# Nanobody variants against Bacillus pumilus Tlp

An arginine stands out among the acidic and aliphatic side chains of a helical site on Tlp, a small, acid-soluble spore protein from Bacillus pumilus. A series of nanobody (VHH) variants was ranked against this target. All structures and binding outcomes described here were computed, and none was measured in an assay.

Target sequence: MNEKSYQSNPDDRSDNVEKLQDMIENTLDNIDESEAAMALSTDQEKQMIKQKNENRKMSIDAMRSEIKDEEAARKNGYTE

Starting nanobody: QVQLVESGGGLVQPGGSLRLSCAASGFFFNFRAMTWVRQAPGKGPEWIATILSLDRTLYADSTKGRFTISRDNAKNTLYLQMTSLKPEDTALYYCARINYKDYDSVNAEYRGPGTQVTVSS

Folding the sequences together gives this model.
């Protein structure tokens, strides 16, 4: 049970879980960048950024749920 | 204004245990890949453990089975539980925020100042 080797081939890019993890990481970076930008923003722009970041957090939660579903399906997906 | 502050280090006898904490602020902590790194005097940094967005954990061979990384998103805090400590574990331990693809990197831009762990009788 080596956690490092379960996705051992970098050239096997059909892995939906890795793509979702990349998207989560990019979304986290976007949250951080937009929060850094708020210091130079008007009050109206700050509120727009805050709303967008809440949507981003919700999207991250959805992607995490999809990863959990995908990982569960891999463990059970050949029972049929 | 990313800020990471470690605590919980100290002097402990061989075979002892410590729990290190890393308090995070200035970024959205939940789901972010986080790591612990240590550096002994006169040596280069050594990656210890990483926790990913779904709380999957990865460990260096040198500490696997003795150290456990975890976090509490409600407290914005990362932890390292250390057991069966040995004199070679003596080092400055720091936490860092990383990109998950670089899960074992020791050159993270966002790191804390560290907390000293000394294992000696």
């Amino acid at each position: 049970m080596n956690e490092k080797s379960y996705q051992s081939n970098p050239d096997d890019r059909s892995d939906n879980v890795e793509k979702l993890q990349d998207m989560i990481e990019n979304t986290l970076d976007n949250i951080d960048e937009s929060e850094a930008a708020m210091a130079l923003s008007t009050d109206q722009e700050k509120q727009m950024i805050k709303q967008k970041n809440e949507n981003r957090k919700m999207s991250i939660d959805a992607m995490r749920s999809e990863i959990k579903d995908e990982e569960a399906a891999r463990k059970n997906g050949y029972t049929e | 204004q990313v800020q990471l502050v470690e605590s919980g280090g100290g002097l402990v006898q061989p075979g002892g245990s410590l729990r290190l904490s890393c308090a995070a602020s200035g970024f959205f902590f939940n789901f972010r890949a986080m790591t612990w790194v240590r550096q002994a005097p006169g040596k280069g940094p050594e990656w210890i453990a990483t926790i990913l967005s779904l709380d999957r954990t990865l460990y260096a061979d040198s500490t696997k089975g003795r150290f456990t990384i975890s976090r509490d998103n409600a407290k914005n805090t990362l932890y390292l539980q250390m057991t069966s400590l040995k004199p070679e574990d003596t080092a400055l331990y720091y936490c860092a925020r990383i990109n998950y693809k670089d899960y074992d990197s020791v050159n993270a831009e966002y790191r804390g100042p560290g907390t000293q762990v000394t294992v000696s009788s």

Numbering is sequential along each chain and follows no antibody scheme, which makes that arginine Tlp's Arg64. Each step applied a pair of swaps to the incumbent, the best nanobody so far. The starting design could not be placed reliably on Tlp, so its residues had no assignable contacts.

## Step 1: Phe28Leu and Leu54Ile

Phe28 in CDR1 lost its aromatic ring, and Leu54 in CDR2 became its beta-branched isomer. Predicted affinity stayed as poor as before, and the start remained the incumbent. Reshaping these hydrophobic side chains produced no dependable binding mode.

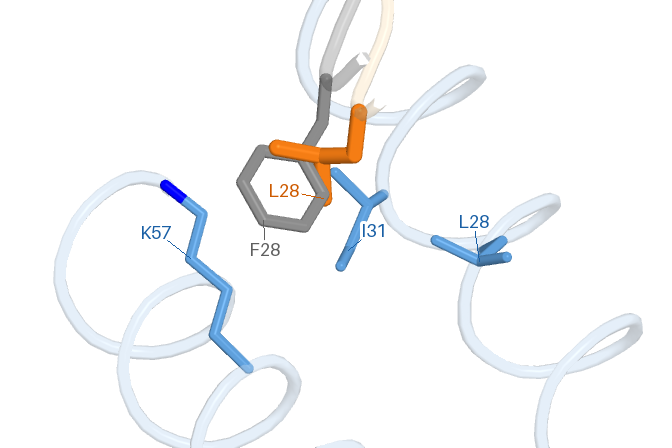
Phe28Leu, with the old side chain in gray, the new one in orange and target residues Leu28, Ile31 and Lys57 in blue. These views use one predicted model apiece and draw its polar contacts as dashes; some don't hold up in repeat predictions, and the text doesn't count them.

## Step 2: Leu58His and Tyr100Leu

A polar imidazole replaced Leu58 in CDR2, while Tyr100 in CDR3 became aliphatic. There was neither a predicted gain nor a loss, and the nanobody's position remained uncertain.

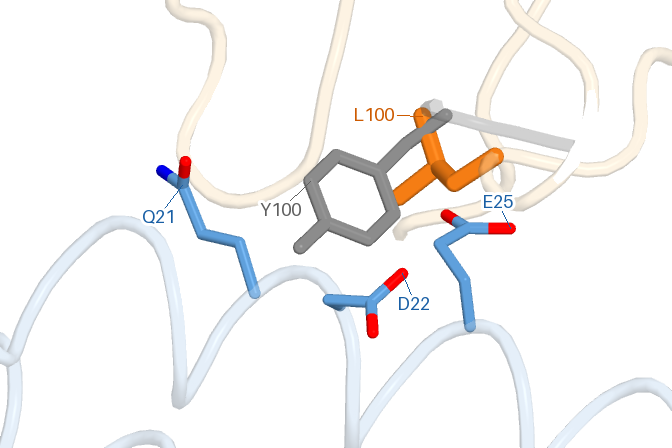
Tyr100Leu near target Gln21, Asp22 and Glu25, with the old binder overlaid on the new pose.

## Step 3: Arg56Gly and Thr57Lys

These swaps moved a positive charge one place along CDR2 and left a flexible glycine behind. The predicted effect was neutral. No trustworthy contacts emerged for either residue.

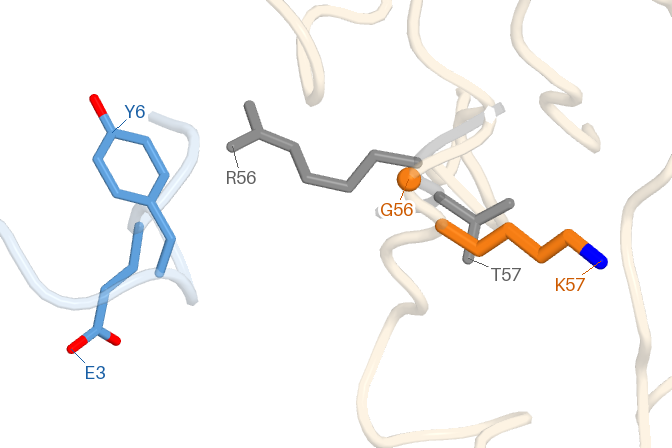
Arg56Gly and Thr57Lys with target Glu3 and Tyr6.

## Step 4: Phe31Asp and Tyr100Phe

A short acid took the place of Phe31 in CDR1, and Tyr100 lost its hydroxyl. The variant was expected to bind as poorly as the start, and its orientation on Tlp was unresolved.

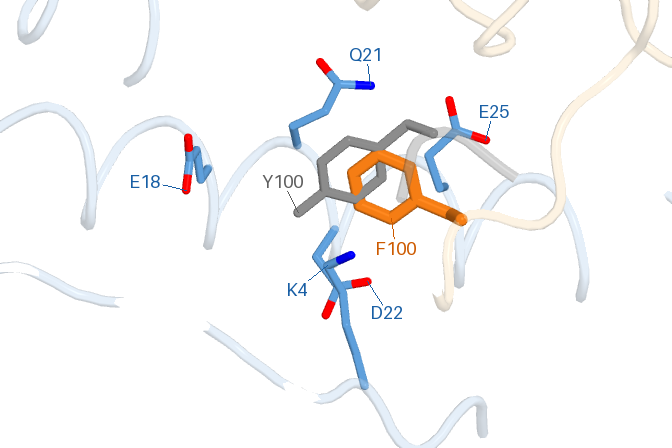
Tyr100Phe with target Lys4, Glu18, Gln21, Asp22 and Glu25.

## Step 5: Phe31Gly and Tyr100Glu

Phe31 lost its whole side chain, and Tyr100 became acidic. Predicted affinity did not move. Without a credible complex, neither ring's role could be judged.

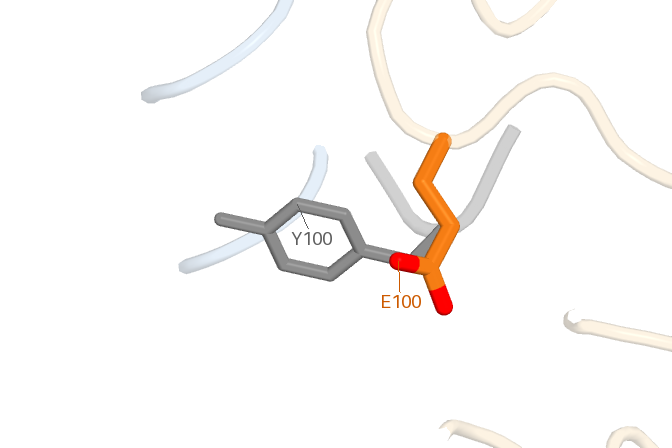
Tyr100Glu, with the old binder overlaid on the new pose and no target residue in view.

## Step 6: Ile98Arg and Lys101His

In CDR3, hydrophobic Ile98 became a cation and Lys101 became a mostly uncharged histidine. The pair made no predicted difference. Relocating the loop's positive charge did not settle where the nanobody sat.

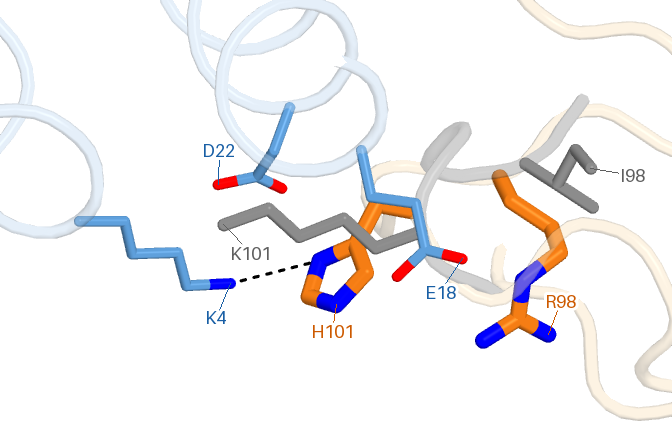
Ile98Arg and Lys101His near target Lys4, Glu18 and Asp22, with the old binder overlaid on the new pose.

## Step 7: Phe31Asp and Leu58Tyr

Aspartate at position 31 was paired this time with an aromatic replacement for Leu58. Predicted binding remained equally poor, again without an interface reliable enough to interpret.

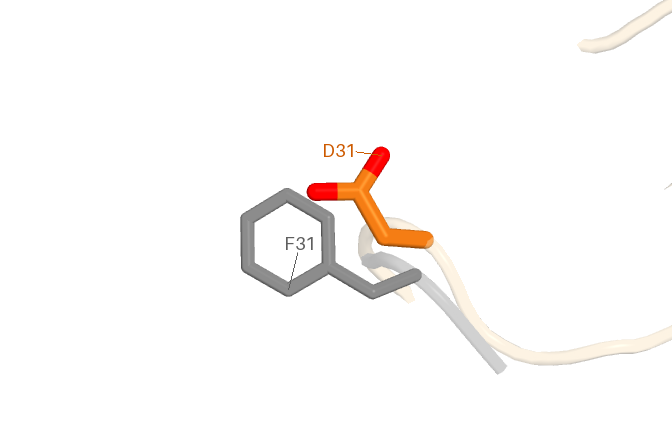
Phe31Asp, with the old binder overlaid on the new pose and no target residue in view.

## Step 8: Ser53Tyr and Tyr100Asn

Small Ser53 in CDR2 became a bulky tyrosine, while Tyr100 shrank to an amide. Predicted affinity was unchanged, and the placement stayed in doubt.

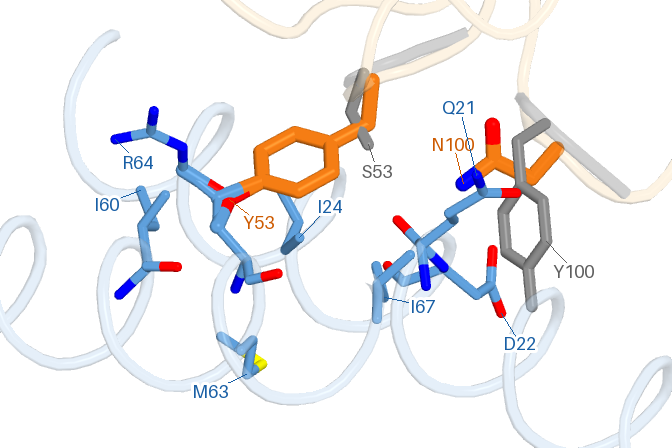
Ser53Tyr and Tyr100Asn near target residues including Gln21, Ile24, Ile60 and Arg64, with the old binder overlaid on the new pose.

## Step 9: Phe31Gly and Leu58Tyr

CDR1 gave up a ring at position 31, and CDR2 acquired one at position 58. This variant was expected to be neither a stronger nor a weaker binder. Its contacts could not be assigned.

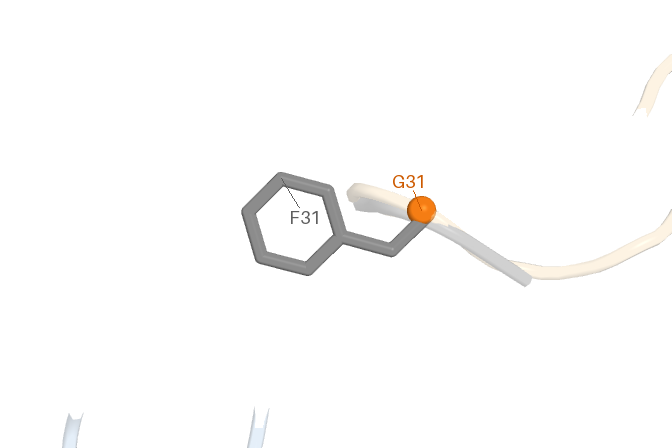
Phe31Gly, with the old binder overlaid on the new pose and no target residue in view.

## Step 10: Asn99Tyr and Tyr100Val

The tyrosine at position 100 effectively moved back one place in CDR3, with valine filling the vacancy. The predicted effect was neutral, so the start was still the incumbent. Ties between designs that lack a defined binding mode say little about which residues are dispensable.

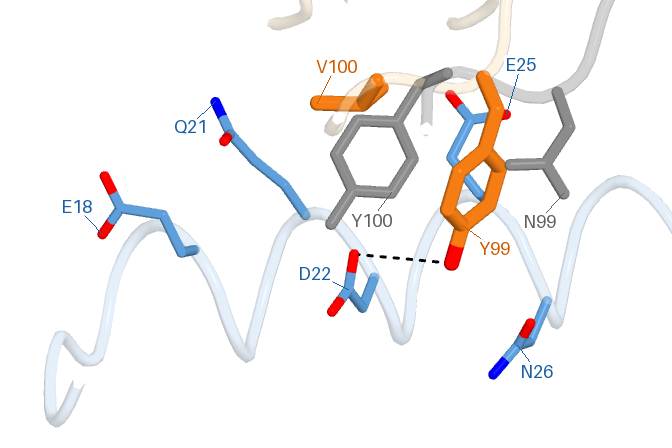
Asn99Tyr and Tyr100Val with target Glu18, Gln21, Asp22, Glu25 and Asn26.

## Step 11: Phe31Tyr and Leu54Met

Phe31 acquired a hydroxyl, and Leu54 became an unbranched, more flexible methionine. Predicted affinity increased slightly, and this variant became the incumbent.

An interface could now be read. The binder's Tyr31 rested against target Ile60 and Arg64, while Met54 lay along target Arg64, Ile67 and Lys68. Both side chains plausibly suited a surface where hydrophobic groups mix with the long stems of charged residues, but their contributions could not be separated.

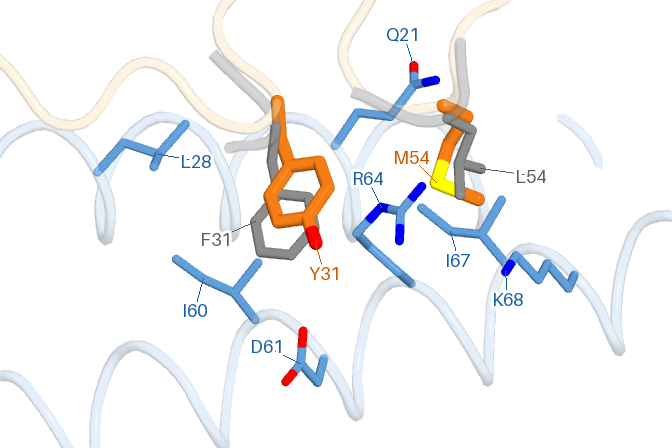
Phe31Tyr and Leu54Met with target residues including Ile60, Asp61, Arg64, Ile67 and Lys68.

## Step 12: Arg32Lys and Ile98His

Arg32 in CDR1, swapped for lysine, had formed salt bridges with target Glu25, Asp29 and Asp32. It had also leaned on target Leu28 and hydrogen-bonded to that residue's backbone. Ile98, swapped for histidine, had only grazed target Glu25. The result was a predicted loss, and the incumbent stayed.

The variant had no reliable placement. Lysine keeps the charge but cannot spread hydrogen bonds as arginine's guanidinium does, which may explain the loss, although His98 could also have contributed.

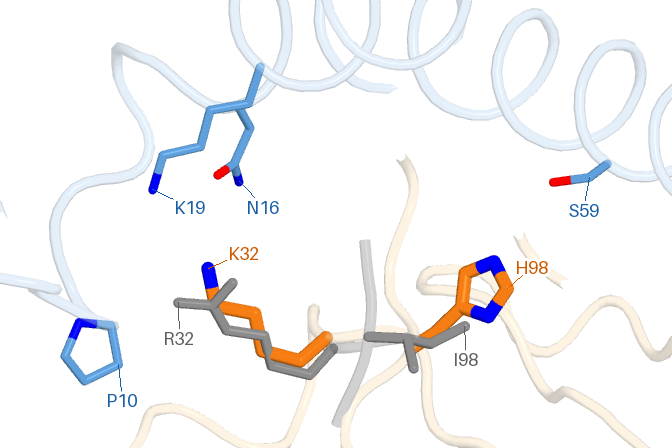
Arg32Lys and Ile98His near target Pro10, Asn16, Lys19 and Ser59, with the old binder overlaid on the new pose.

## Step 13: Tyr31His and Lys101Arg

Histidine replaced Tyr31, which had covered target Ile60 and Arg64, and arginine replaced Lys101, which had been salt-bridged to target Asp22. The pair was predicted to be harmful and was dropped.

The binding mode became uncertain. A smaller, more polar ring may have packed less well, or the bulkier cation may have fitted poorly in CDR3.

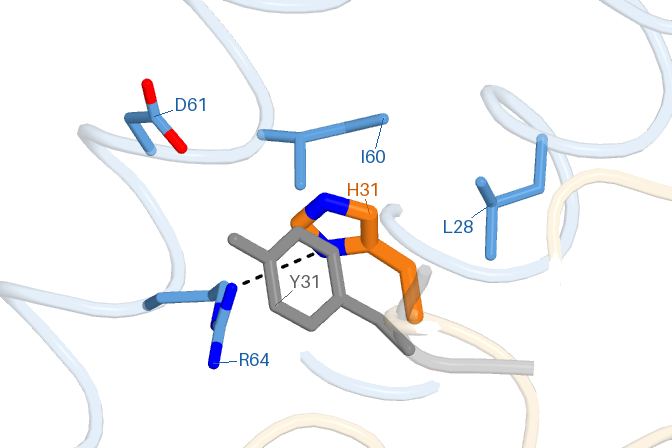
Tyr31His with target Leu28, Ile60, Asp61 and Arg64.

## Step 14: Tyr31Gln and Met54Glu

Tyr31 became an amide and Met54 an acid. Between them, they had contacted target Ile60, Arg64, Ile67 and Lys68. Predicted affinity decreased, leaving the incumbent in place.

No new contacts could be trusted. Glutamate might seem a good match for the nearby basic residues, but any attraction apparently failed to offset the other changes, such as losing the aromatic ring.

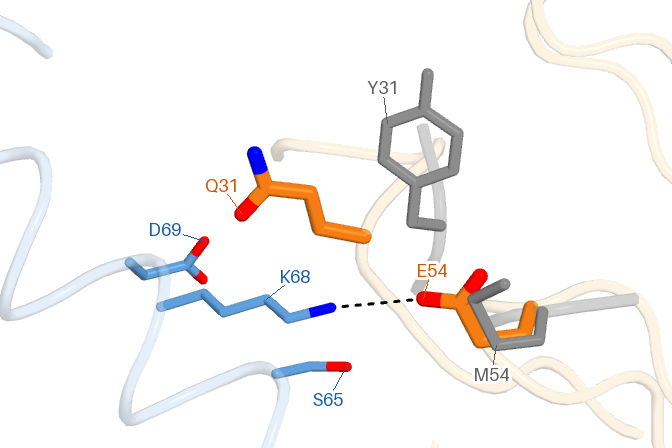
Tyr31Gln and Met54Glu near target Ser65, Lys68 and Asp69, with the old binder overlaid on the new pose.

## Step 15: Phe28Trp and Asn99Lys

Phe28, enlarged to tryptophan, had nestled against target Leu28, Ile31 and Lys57, with its backbone hydrogen-bonded to target Asp32. Asn99, changed to lysine, had scarcely reached target Glu25. The predicted effect was positive, and both swaps entered the incumbent.

Trp28 kept the packing and extended it to target Ile60, though without the backbone bond. Lys99 formed a salt bridge with target Asp29. The nanobody also shifted: Tyr31 left target Ile60, Arg32 lost its bridges to target Glu25 and Asp29, and the binder's Glu109 approached the like-charged Asp29. The broader ring, the added charge or both presumably outweighed these costs.

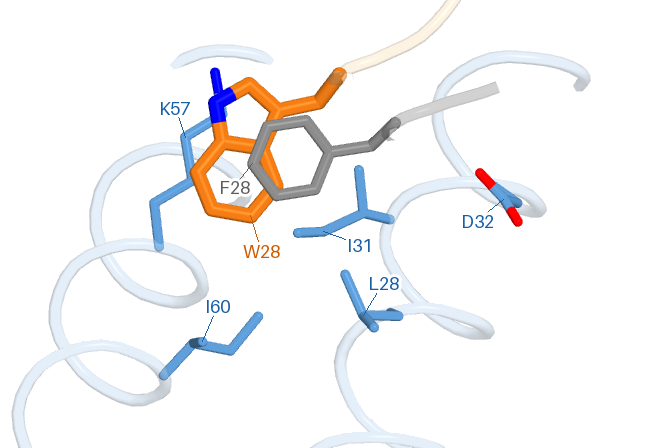
Phe28Trp with target Leu28, Ile31, Asp32, Lys57 and Ile60.

## Step 16: Arg32Met and Asp55Tyr

Methionine replaced Arg32, which had touched target Leu28 and paired with target Asp32. Tyrosine replaced Asp55 in CDR2, a salt-bridge partner of target Arg64. The variant was expected to be a far weaker binder and was set aside.

It no longer docked convincingly. Removing complementary charges from both loops was a likely cause, though neither swap was tested alone.

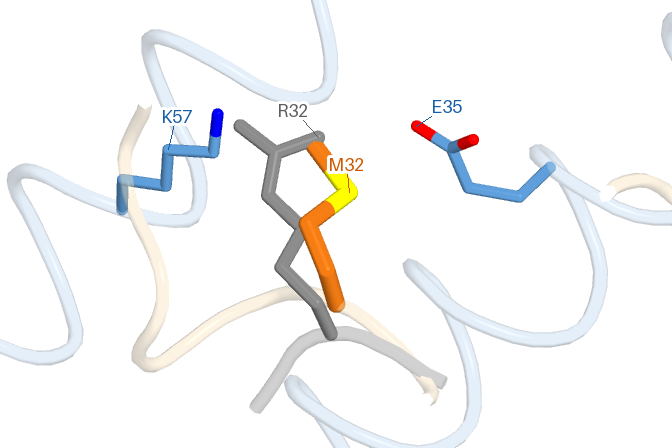
Arg32Met near target Glu35 and Lys57, with the old binder overlaid on the new pose.

## Step 17: Tyr31Asp and Arg32Met

Tyr31, which had lain against target Arg64, became aspartate. Arg32, the partner of target Leu28 and Asp32, again became methionine. A large predicted loss followed, and the incumbent held.

Even with Asp55 intact, no dependable complex formed. CDR1 had lost a ring and become more negative beside an acidic stretch of Tlp, which was probably a poor match.

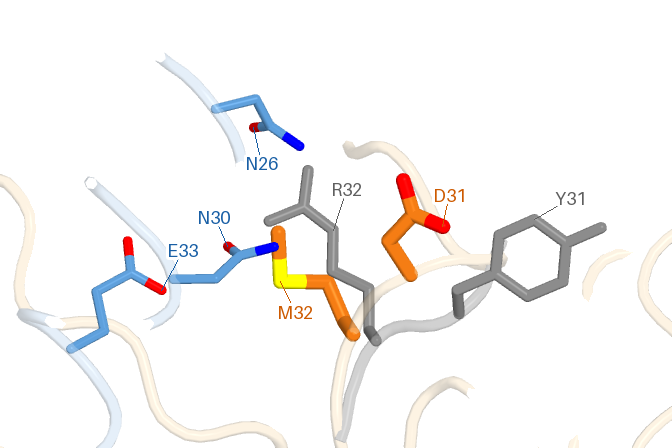
Tyr31Asp and Arg32Met near target Asn26, Asn30 and Glu33, with the old binder overlaid on the new pose.

## Step 18: Trp28Phe and Met54Gln

Trp28, which had touched target Leu28, Ile31, Lys57 and Ile60, returned to phenylalanine. Met54, which had lain along target Arg64, Ile67 and Lys68, became glutamine. Predicted affinity increased greatly, making this variant the incumbent.

Gln54 hydrogen-bonded to target Gln21 and Glu71 while packing against Ile67, Lys68 and Glu71. Phe28 sat on target Leu28, Ile31 and Lys57 and recovered its backbone bond to Asp32. As the nanobody shifted, Tyr31 regained target Ile60 and hydrogen-bonded to Asp61, Arg32 rejoined target Asp29, and Glu109 moved clear of that acid.

Glutamine has roughly methionine's reach but adds an amide that donates and accepts hydrogen bonds, which probably suited this partly polar patch. The smaller ring at position 28 may also have helped the nanobody reseat, so the credit belongs to the pair.

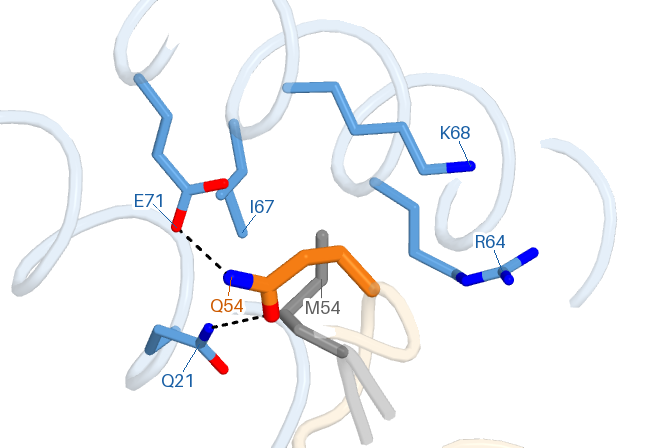
Met54Gln with target Gln21, Arg64, Ile67, Lys68 and Glu71.

## The resulting design and what Tlp favors

The step 18 variant was the best overall, differing from the start by Phe31Tyr, Leu54Gln and Asn99Lys. It was expected to be a far stronger binder than the start, although its modelled interface carried only moderate confidence.

Final nanobody: QVQLVESGGGLVQPGGSLRLSCAASGFFFNYRAMTWVRQAPGKGPEWIATILSQDRTLYADSTKGRFTISRDNAKNTLYLQMTSLKPEDTALYYCARIKYKDYDSVNAEYRGPGTQVTVSS

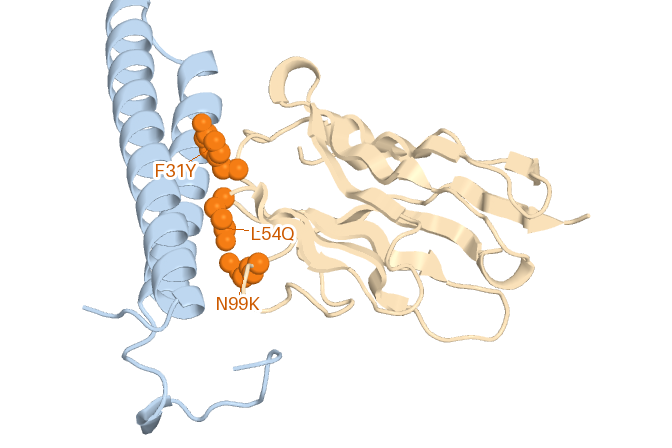
The whole final complex, with the target in pale blue, the binder in pale orange and the side chains that differ from the start as orange spheres.

In CDR1, the predictions favored aromatic packing beside a positive charge. Position 28 suited a ring against target Leu28, Ile31 and Lys57, and both phenylalanine and tryptophan appeared in improved designs. Position 31 suited tyrosine, which covered target Ile60 and Arg64 while bonding to Asp61. Position 32 suited arginine, facing target Asp29 and Asp32.

In CDR2, the favored design used polar side chains. Ser53 hydrogen-bonded to target Gln21 and, through its backbone, to Arg64, while touching Ile24. Gln54 linked target Gln21 and Glu71, and Asp55 and Arg56 formed salt bridges with target Arg64 and Glu71, respectively. In CDR3, Tyr100 lay against target Glu18 and Gln21, with its backbone bonded to Glu25. Lys99 was retained but was not among the main final contacts.

Since every swap came in a pair, advice on single positions is an inference. The predictions argued against replacing Arg32, trading Tyr31 for a smaller polar or acidic residue and, less certainly, removing the charge of Asp55. They favored rings on Tlp's exposed aliphatic patches, opposite charges facing its acidic stretch and Arg64, and a neutral amide at position 54.